Designing a minibinder for a coiled coil protein

The surface our binder covers is a long stretch of neighbouring helices, where alanines and leucines lie among charged side chains, with a short loop at one end and tyrosines toward the other. It belongs to a coiled coil domain-containing protein from Chromatiaceae.

The target sequence is: MSEREAYIDQMKAKLDQWNDEIGVLEAKAKVAGADAKVKYEEYLSTLKEKQADASARLAELRDSSGDAWQEIRHGASQAADALGEALKSAKSKLH

The starting minibinder, 64 residues long, is: MSLRELVRFIERQTRRASNSLDEVRRALRRASESDREAYRTAKRFISNIKTMGISLARIMELLI

Modelled complex:
Amino acid sequence: MSEREAYIDQMKAKLDQWNDEIGVLEAKAKVAGADAKVKYEEYLSTLKEKQADASARLAELRDSSGDAWQEIRHGASQAADALGEALKSAKSKLH
Amino acid sequence: MSLRELVRFIERQTRRASNSLDEVRRALRRASESDREAYRTAKRFISNIKTMGISLARIMELLI
Repeated sequence: MSEREAYIDQMKAKLDQWNDEIGVLEAKAKVAGADAKVKYEEYLSTLKEKQADASARLAELRDSSGDAWQEIRHGASQAADALGEALKSAKSKLH
Repeated sequence: MSLRELVRFIERQTRRASNSLDEVRRALRRASESDREAYRTAKRFISNIKTMGISLARIMELLI
């Protein structure tokens, strides 16, 4: 398995983990009051849509060619690490 | 980290990632179509991550 394929697979696993955590947020939103429910559903829908889009972009990067892989890996990792930190913080605040 | 700080952190990190890709692309004297496509795909991935992070922060504001 190439370095690119290994990294992309690791990132895809991270996205799958985030999808599970989004499911927890969805469950909590179902018990939210009526006034906030529409906004929760909109933000949850956006999360799910962008998670699916991000997964599709990873699949494209896995199949891509080019000389800039290290820079792409760095940028993708930087963004993903920021989101992972955000989800960790959200999880701790909801306990 | 506050939710406002979290949004700012996500925006900063995704902006740095996108700018780093743009710097490399501009430094290349001959960018192939494959390189340009990969850069566009990576920038879309980063944009998706940014939107997920902002949406998460909005949800947290409503739940807390």

The binder lays two helices along this surface. All structures and binding effects here are computed, not measured. Each variant makes substitutions in the template, our name for the best binder so far, and is compared with it.

Problem. Is the Y39W variant better, worse or the same as the starting design for binding the target?

Solution. It is predicted to be about the same. Binder Y39, in the second helix, rests on A68 in the target's loop. Tryptophan keeps that contact and also reaches target I72, but the added contact brings no clear benefit, so the template stays.

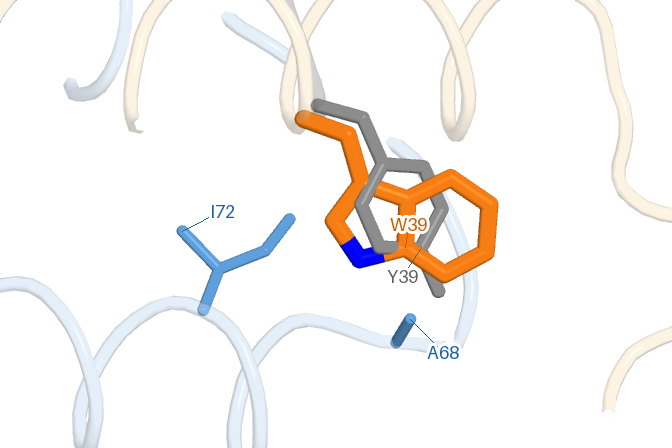
Y39W is shown beside target A68 and I72, with the old side chain gray, the new one orange and the target's residues blue. In every panel, a dashed line is a polar contact in that particular model; the description keeps to bonds found in a majority of the models.

Problem. Is F45H with N48Q a neutral change as far as binding goes?

Solution. No, it is predicted to be highly detrimental. In the second helix, binder F45 sits against target A54, L58 and A76, while binder N48 meets target K50, D53 and A54. The variant cannot be placed reliably on the target. Polar histidine may suit that nonpolar patch poorly, but we cannot separate its effect from that of the longer amide at position 48.

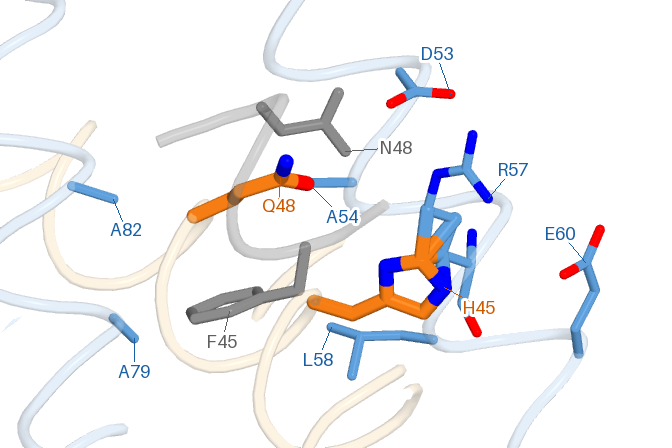
F45H and N48Q are shown with target residues including D53, A54, R57 and L58.

Problem. Assume F45M is introduced alone. Is binding predicted to drop, rise or stay level?

Solution. It is predicted to drop sharply, and again no convincing bound arrangement emerges. Methionine is nonpolar, so greasiness alone seems insufficient. The patch around target A54, L58 and A76 probably needs the broad, rigid ring of phenylalanine.

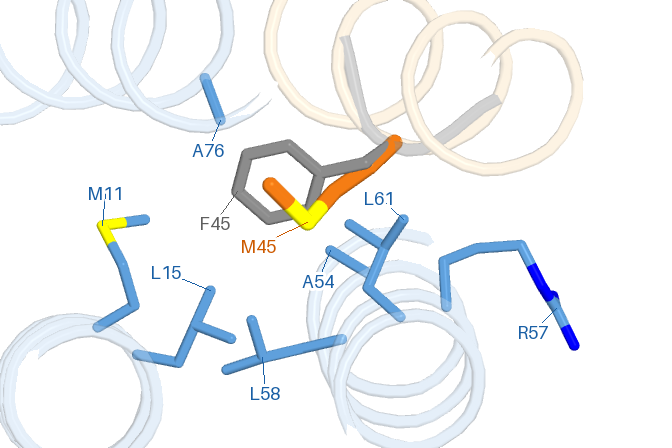
F45M is shown among target residues including M11, A54, L58 and A76.

Problem. After A42L and I49L, how well does this binder bind?

Solution. Probably far less well than before. These positions flank binder F45 along the helix: A42 touches target L61, and I49 touches target A79 and L83. Leucine adds bulk at the first and moves a branch at the second. Either could spoil a close fit, but the modelled complex is too uncertain to tell us which.

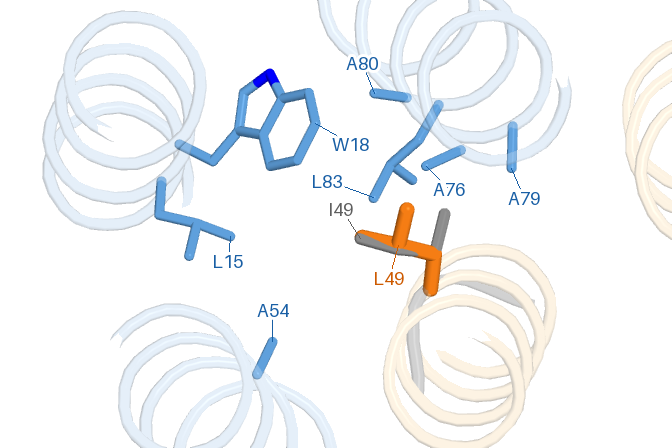
I49L is shown with target residues including A76, A79, A80 and L83.

Problem. Can you work out the effect of Y39F on how well the binder recognises the target?

Solution. Predicted recognition improves, and this variant becomes the template. Phenylalanine, which is tyrosine without the hydroxyl, keeps target A68 and adds target I72. Tryptophan also reaches I72, so that contact cannot be the whole explanation. A compact, wholly nonpolar ring may simply fit here better than a larger or more polar one.

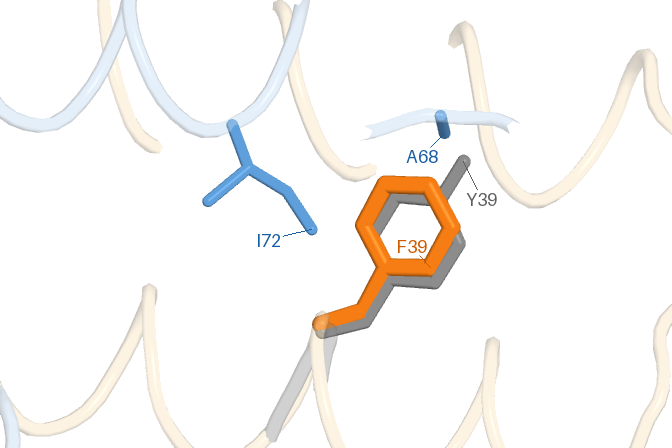
Y39F is shown beside target A68 and I72.

Problem. Does S20T favour binding or disfavour it?

Solution. It disfavours binding in the prediction. Position 20 lies in the binder's first helix, and neither serine nor threonine makes lasting contact with the target, so the contacts do not explain the loss. Threonine branches close to the backbone and might sit less comfortably in the helix.

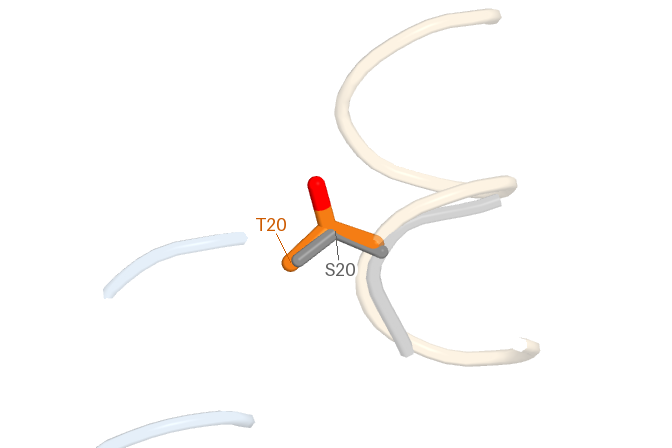
S20T is shown with no target residue near enough to draw.

Problem. Is the variant with R44Q and L62V better, worse or the same as the template?

Solution. Its computed binding is about the same. Glutamine at position 44 still lies against target R57 and removes a close pairing of positive charges. Near the end of the second helix, binder L62 touches target K39, Y40 and Y43, whereas the shorter valine keeps only Y40. A gain and a loss may cancel, or both may matter little. Neither substitution is kept.

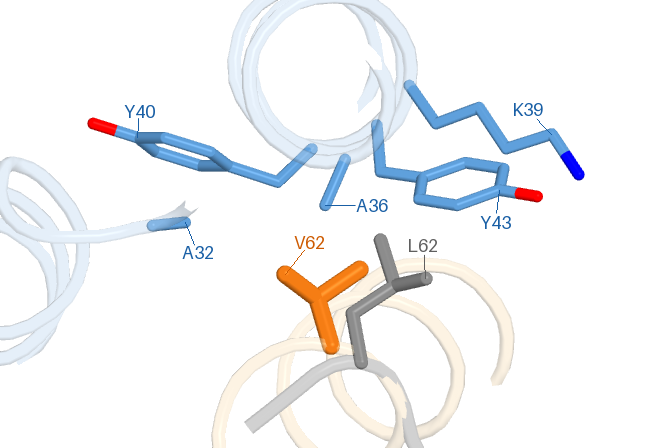
L62V is shown with target A32, A36, K39, Y40 and Y43.

Problem. Is F39R with S55Y neutral for binding?

Solution. No, it is expected to be detrimental. Arginine at position 39 gives up the ring's contacts with target A68 and I72 and finds no stable replacement. Farther along the second helix, tyrosine at position 55 trades target L47 for Y43 and T46. The first helix changes partners too, with binder F9 moving from target A82 to S89. Losing the nonpolar ring at 39 is a plausible cause, though the tyrosine may contribute.

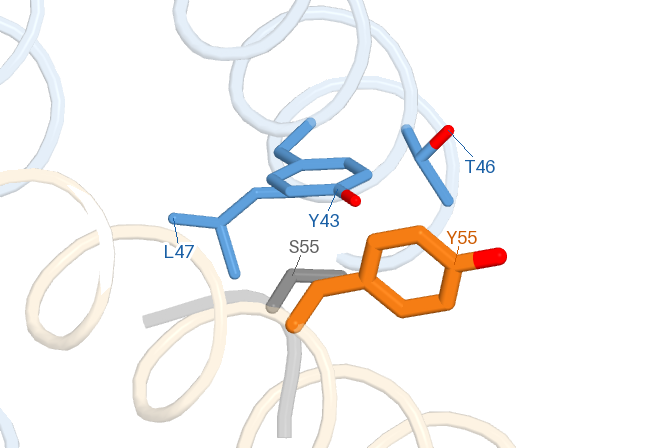
S55Y is shown beside target Y43, T46 and L47.

Problem. Suppose M52L is introduced. Which way, if any, is binding predicted to move?

Solution. It is predicted to fall a long way. Binder M52, in the second helix, lies against target K50, Q51 and L83. Leucine keeps these and adds L47. Elsewhere, binder I59 and L63 gain target L47 and K28 respectively, while binder N48 loses target K50. These contacts hardly explain so large a loss. Perhaps flexible, unbranched methionine fits a space that forked leucine fills awkwardly.

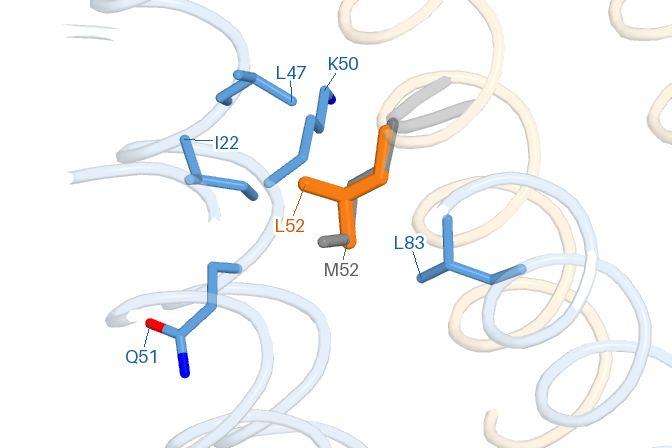
M52L is shown among target I22, L47, K50, Q51 and L83.

Problem. After F39Y and I59V, how well does the binder hold the target?

Solution. Much less well, the prediction says. Restoring tyrosine at position 39 undoes the earlier gain and loses target I72. Late in the second helix, valine at position 59 keeps target Y43 and L44 but no longer reaches Y40, and binder F9 also loses target E85. The size of the drop suggests that shortening I59 adds a cost of its own.

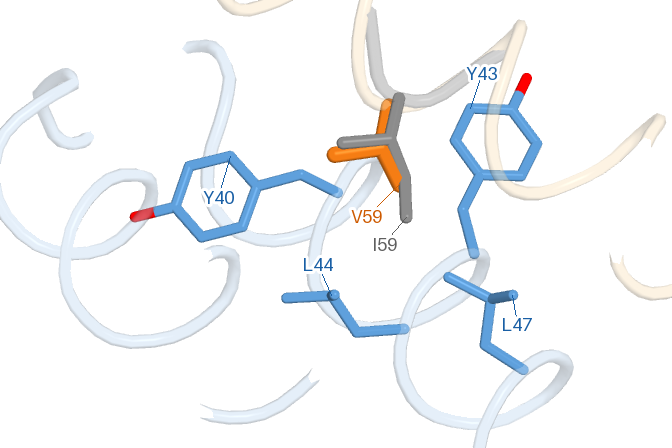
I59V is shown with target Y40, Y43, L44 and L47.

Problem. I wonder, what do L56G and L62F together do to recognition of the target?

Solution. Modelled recognition suffers badly. Binder L56 nestles against target A86, L87 and A90, whereas glycine only grazes target L47. Phenylalanine at position 62 keeps target Y40 but exchanges K39 and Y43 for A36. A new hydrogen bond from binder N48 to target D53 does not rescue the variant. Glycine removes a nonpolar side chain and tends to loosen helices, which makes it a likely contributor, though it is not tested alone.

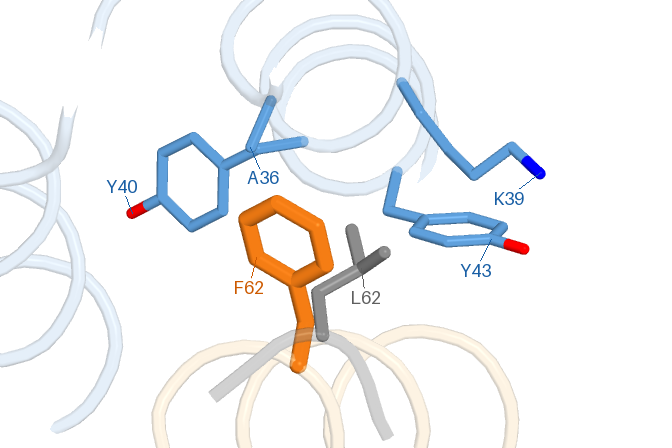
L62F is shown with target A36, K39, Y40 and Y43.

Problem. Does A17Q with F45D favour binding or disfavour it?

Solution. It strongly disfavours predicted binding, leaving no trustworthy picture of the complex. In the template, A17 of the first helix faces target G75 and Q78, and binder F45 contacts target M11, A54, L58 and A76. Glutamine may crowd the first site, while aspartate would put a charge into the nonpolar second one. Either could be responsible.

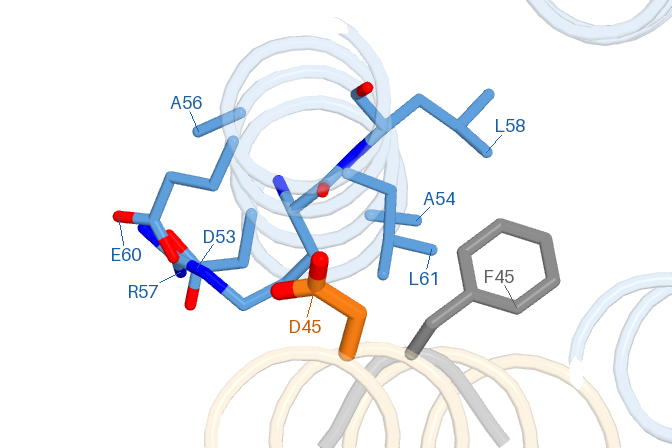
F45D is shown laid onto the template's pose, near target residues including D53, A54, R57 and L58.

Problem. Can you tell me whether S34G with F39Y is better, worse or the same as the template?

Solution. It is predicted to be far worse, with no dependable placement on the target. Binder S34, early in the second helix, hydrogen bonds to S65 in the target's loop, and binder F39 covers target A68 and I72. The starting design has tyrosine at 39 and still forms a modelled complex, so suspicion falls on glycine, which lacks serine's hydroxyl and makes the backbone more flexible.

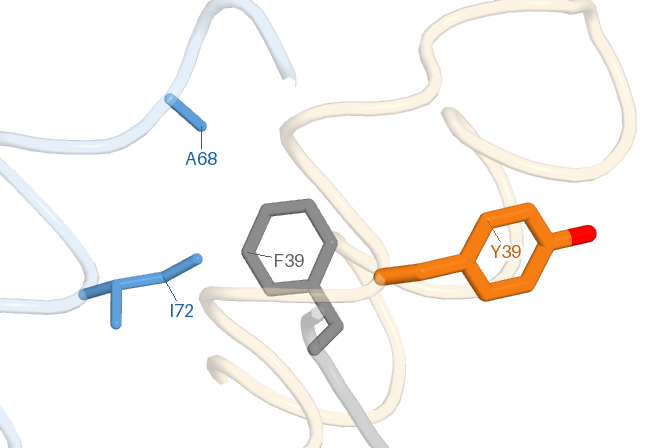
F39Y is shown laid onto the template's pose, beside target A68 and I72.

Problem. Is V24A with S55E a neutral change for binding?

Solution. No, it is predicted to be beneficial, and both substitutions join F39 in the template. Alanine at position 24, in the first helix, still touches target E71. Glutamate at position 55 keeps target L47 and adds T46, while binder L56 and L63 gain target I22 and L25 respectively. Both new residues favour helices more than those they replace, so steadier helices and the longer reach at 55 may help. We cannot credit either substitution alone.

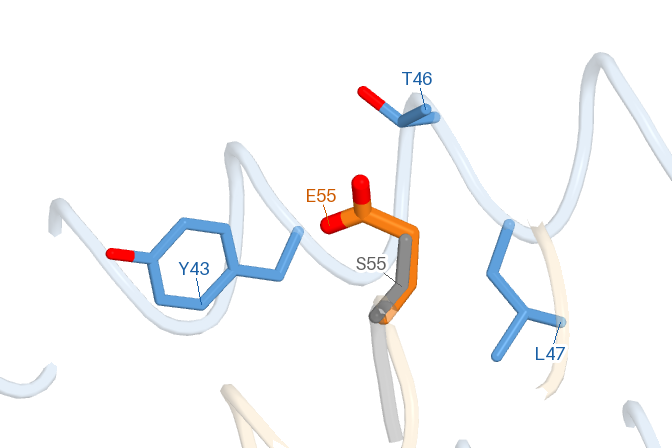
S55E is shown beside target Y43, T46 and L47.

Problem. Assume A17V and T41I are introduced. Is binding predicted to rise, hold or drop?

Solution. It is predicted to drop steeply. Valine at position 17 still faces target G75 and Q78. Isoleucine at position 41, in the second helix, still meets target R57, E60 and L61, but loses threonine's hydrogen bond to E60. Binder T14, A42 and L56 also part from target A79, I72 and I22 respectively. The missing bond, the added bulk, or both may unsettle the fit.

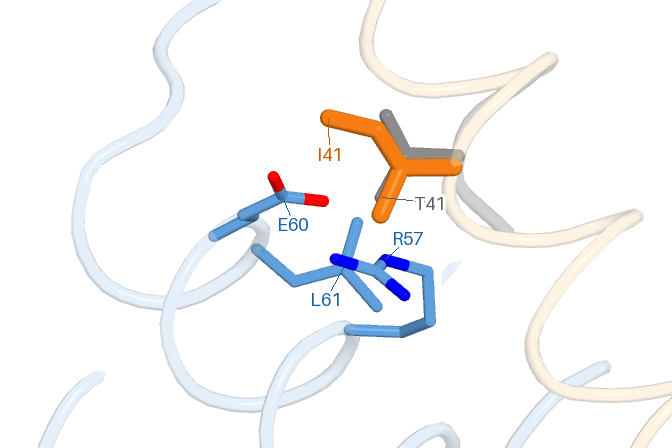
T41I is shown with target R57, E60 and L61.

Problem. After A42L alone, how well does this binder bind?

Solution. Probably far less well, and the calculation gives no reliable bound structure. In the current template, binder A42 sits against target I72. Both variants with leucine here fare very poorly, and this one isolates the substitution, suggesting there is room for a methyl group but not for leucine.

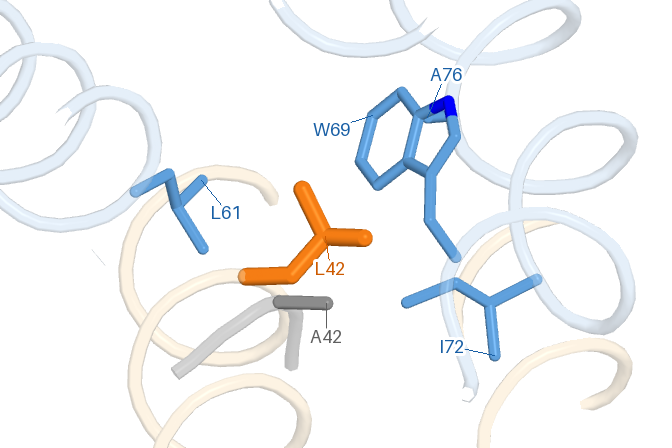
A42L is shown among target L61, W69, I72 and A76.

The best design overall carries V24A, Y39F and S55E. It is predicted to bind far better than the start, and its interface is modelled with confidence.

Its sequence is: MSLRELVRFIERQTRRASNSLDEARRALRRASESDREAFRTAKRFISNIKTMGIELARIMELLI

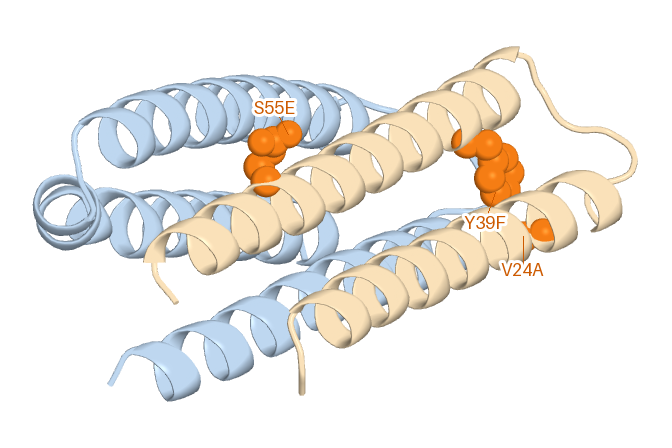
The final complex is shown with the target pale blue, the binder pale orange and the side chains from V24A, Y39F and S55E as orange spheres.

What, then, does this target want from a binder? The predictions favour a closely fitted, mostly nonpolar face on the second helix. That means phenylalanine at 39 against target A68 and I72, a small alanine at 42, phenylalanine at 45 against target A54, L58 and A76, and flexible methionine at 52 beside target L83. Paired substitutions give less direct support for keeping nonpolar I49, L56 and I59, small A17, and hydrogen-bonding S34 and T41 on the binder, and for using A24 together with E55.

The predictions argue against replacing the ring at 45, crowding position 42, or putting leucine at 52 or threonine at 20, and more tentatively against glycine in the second helix or a charge at 39. On this surface they favour side chains of a matching shape over those that merely touch more of the target.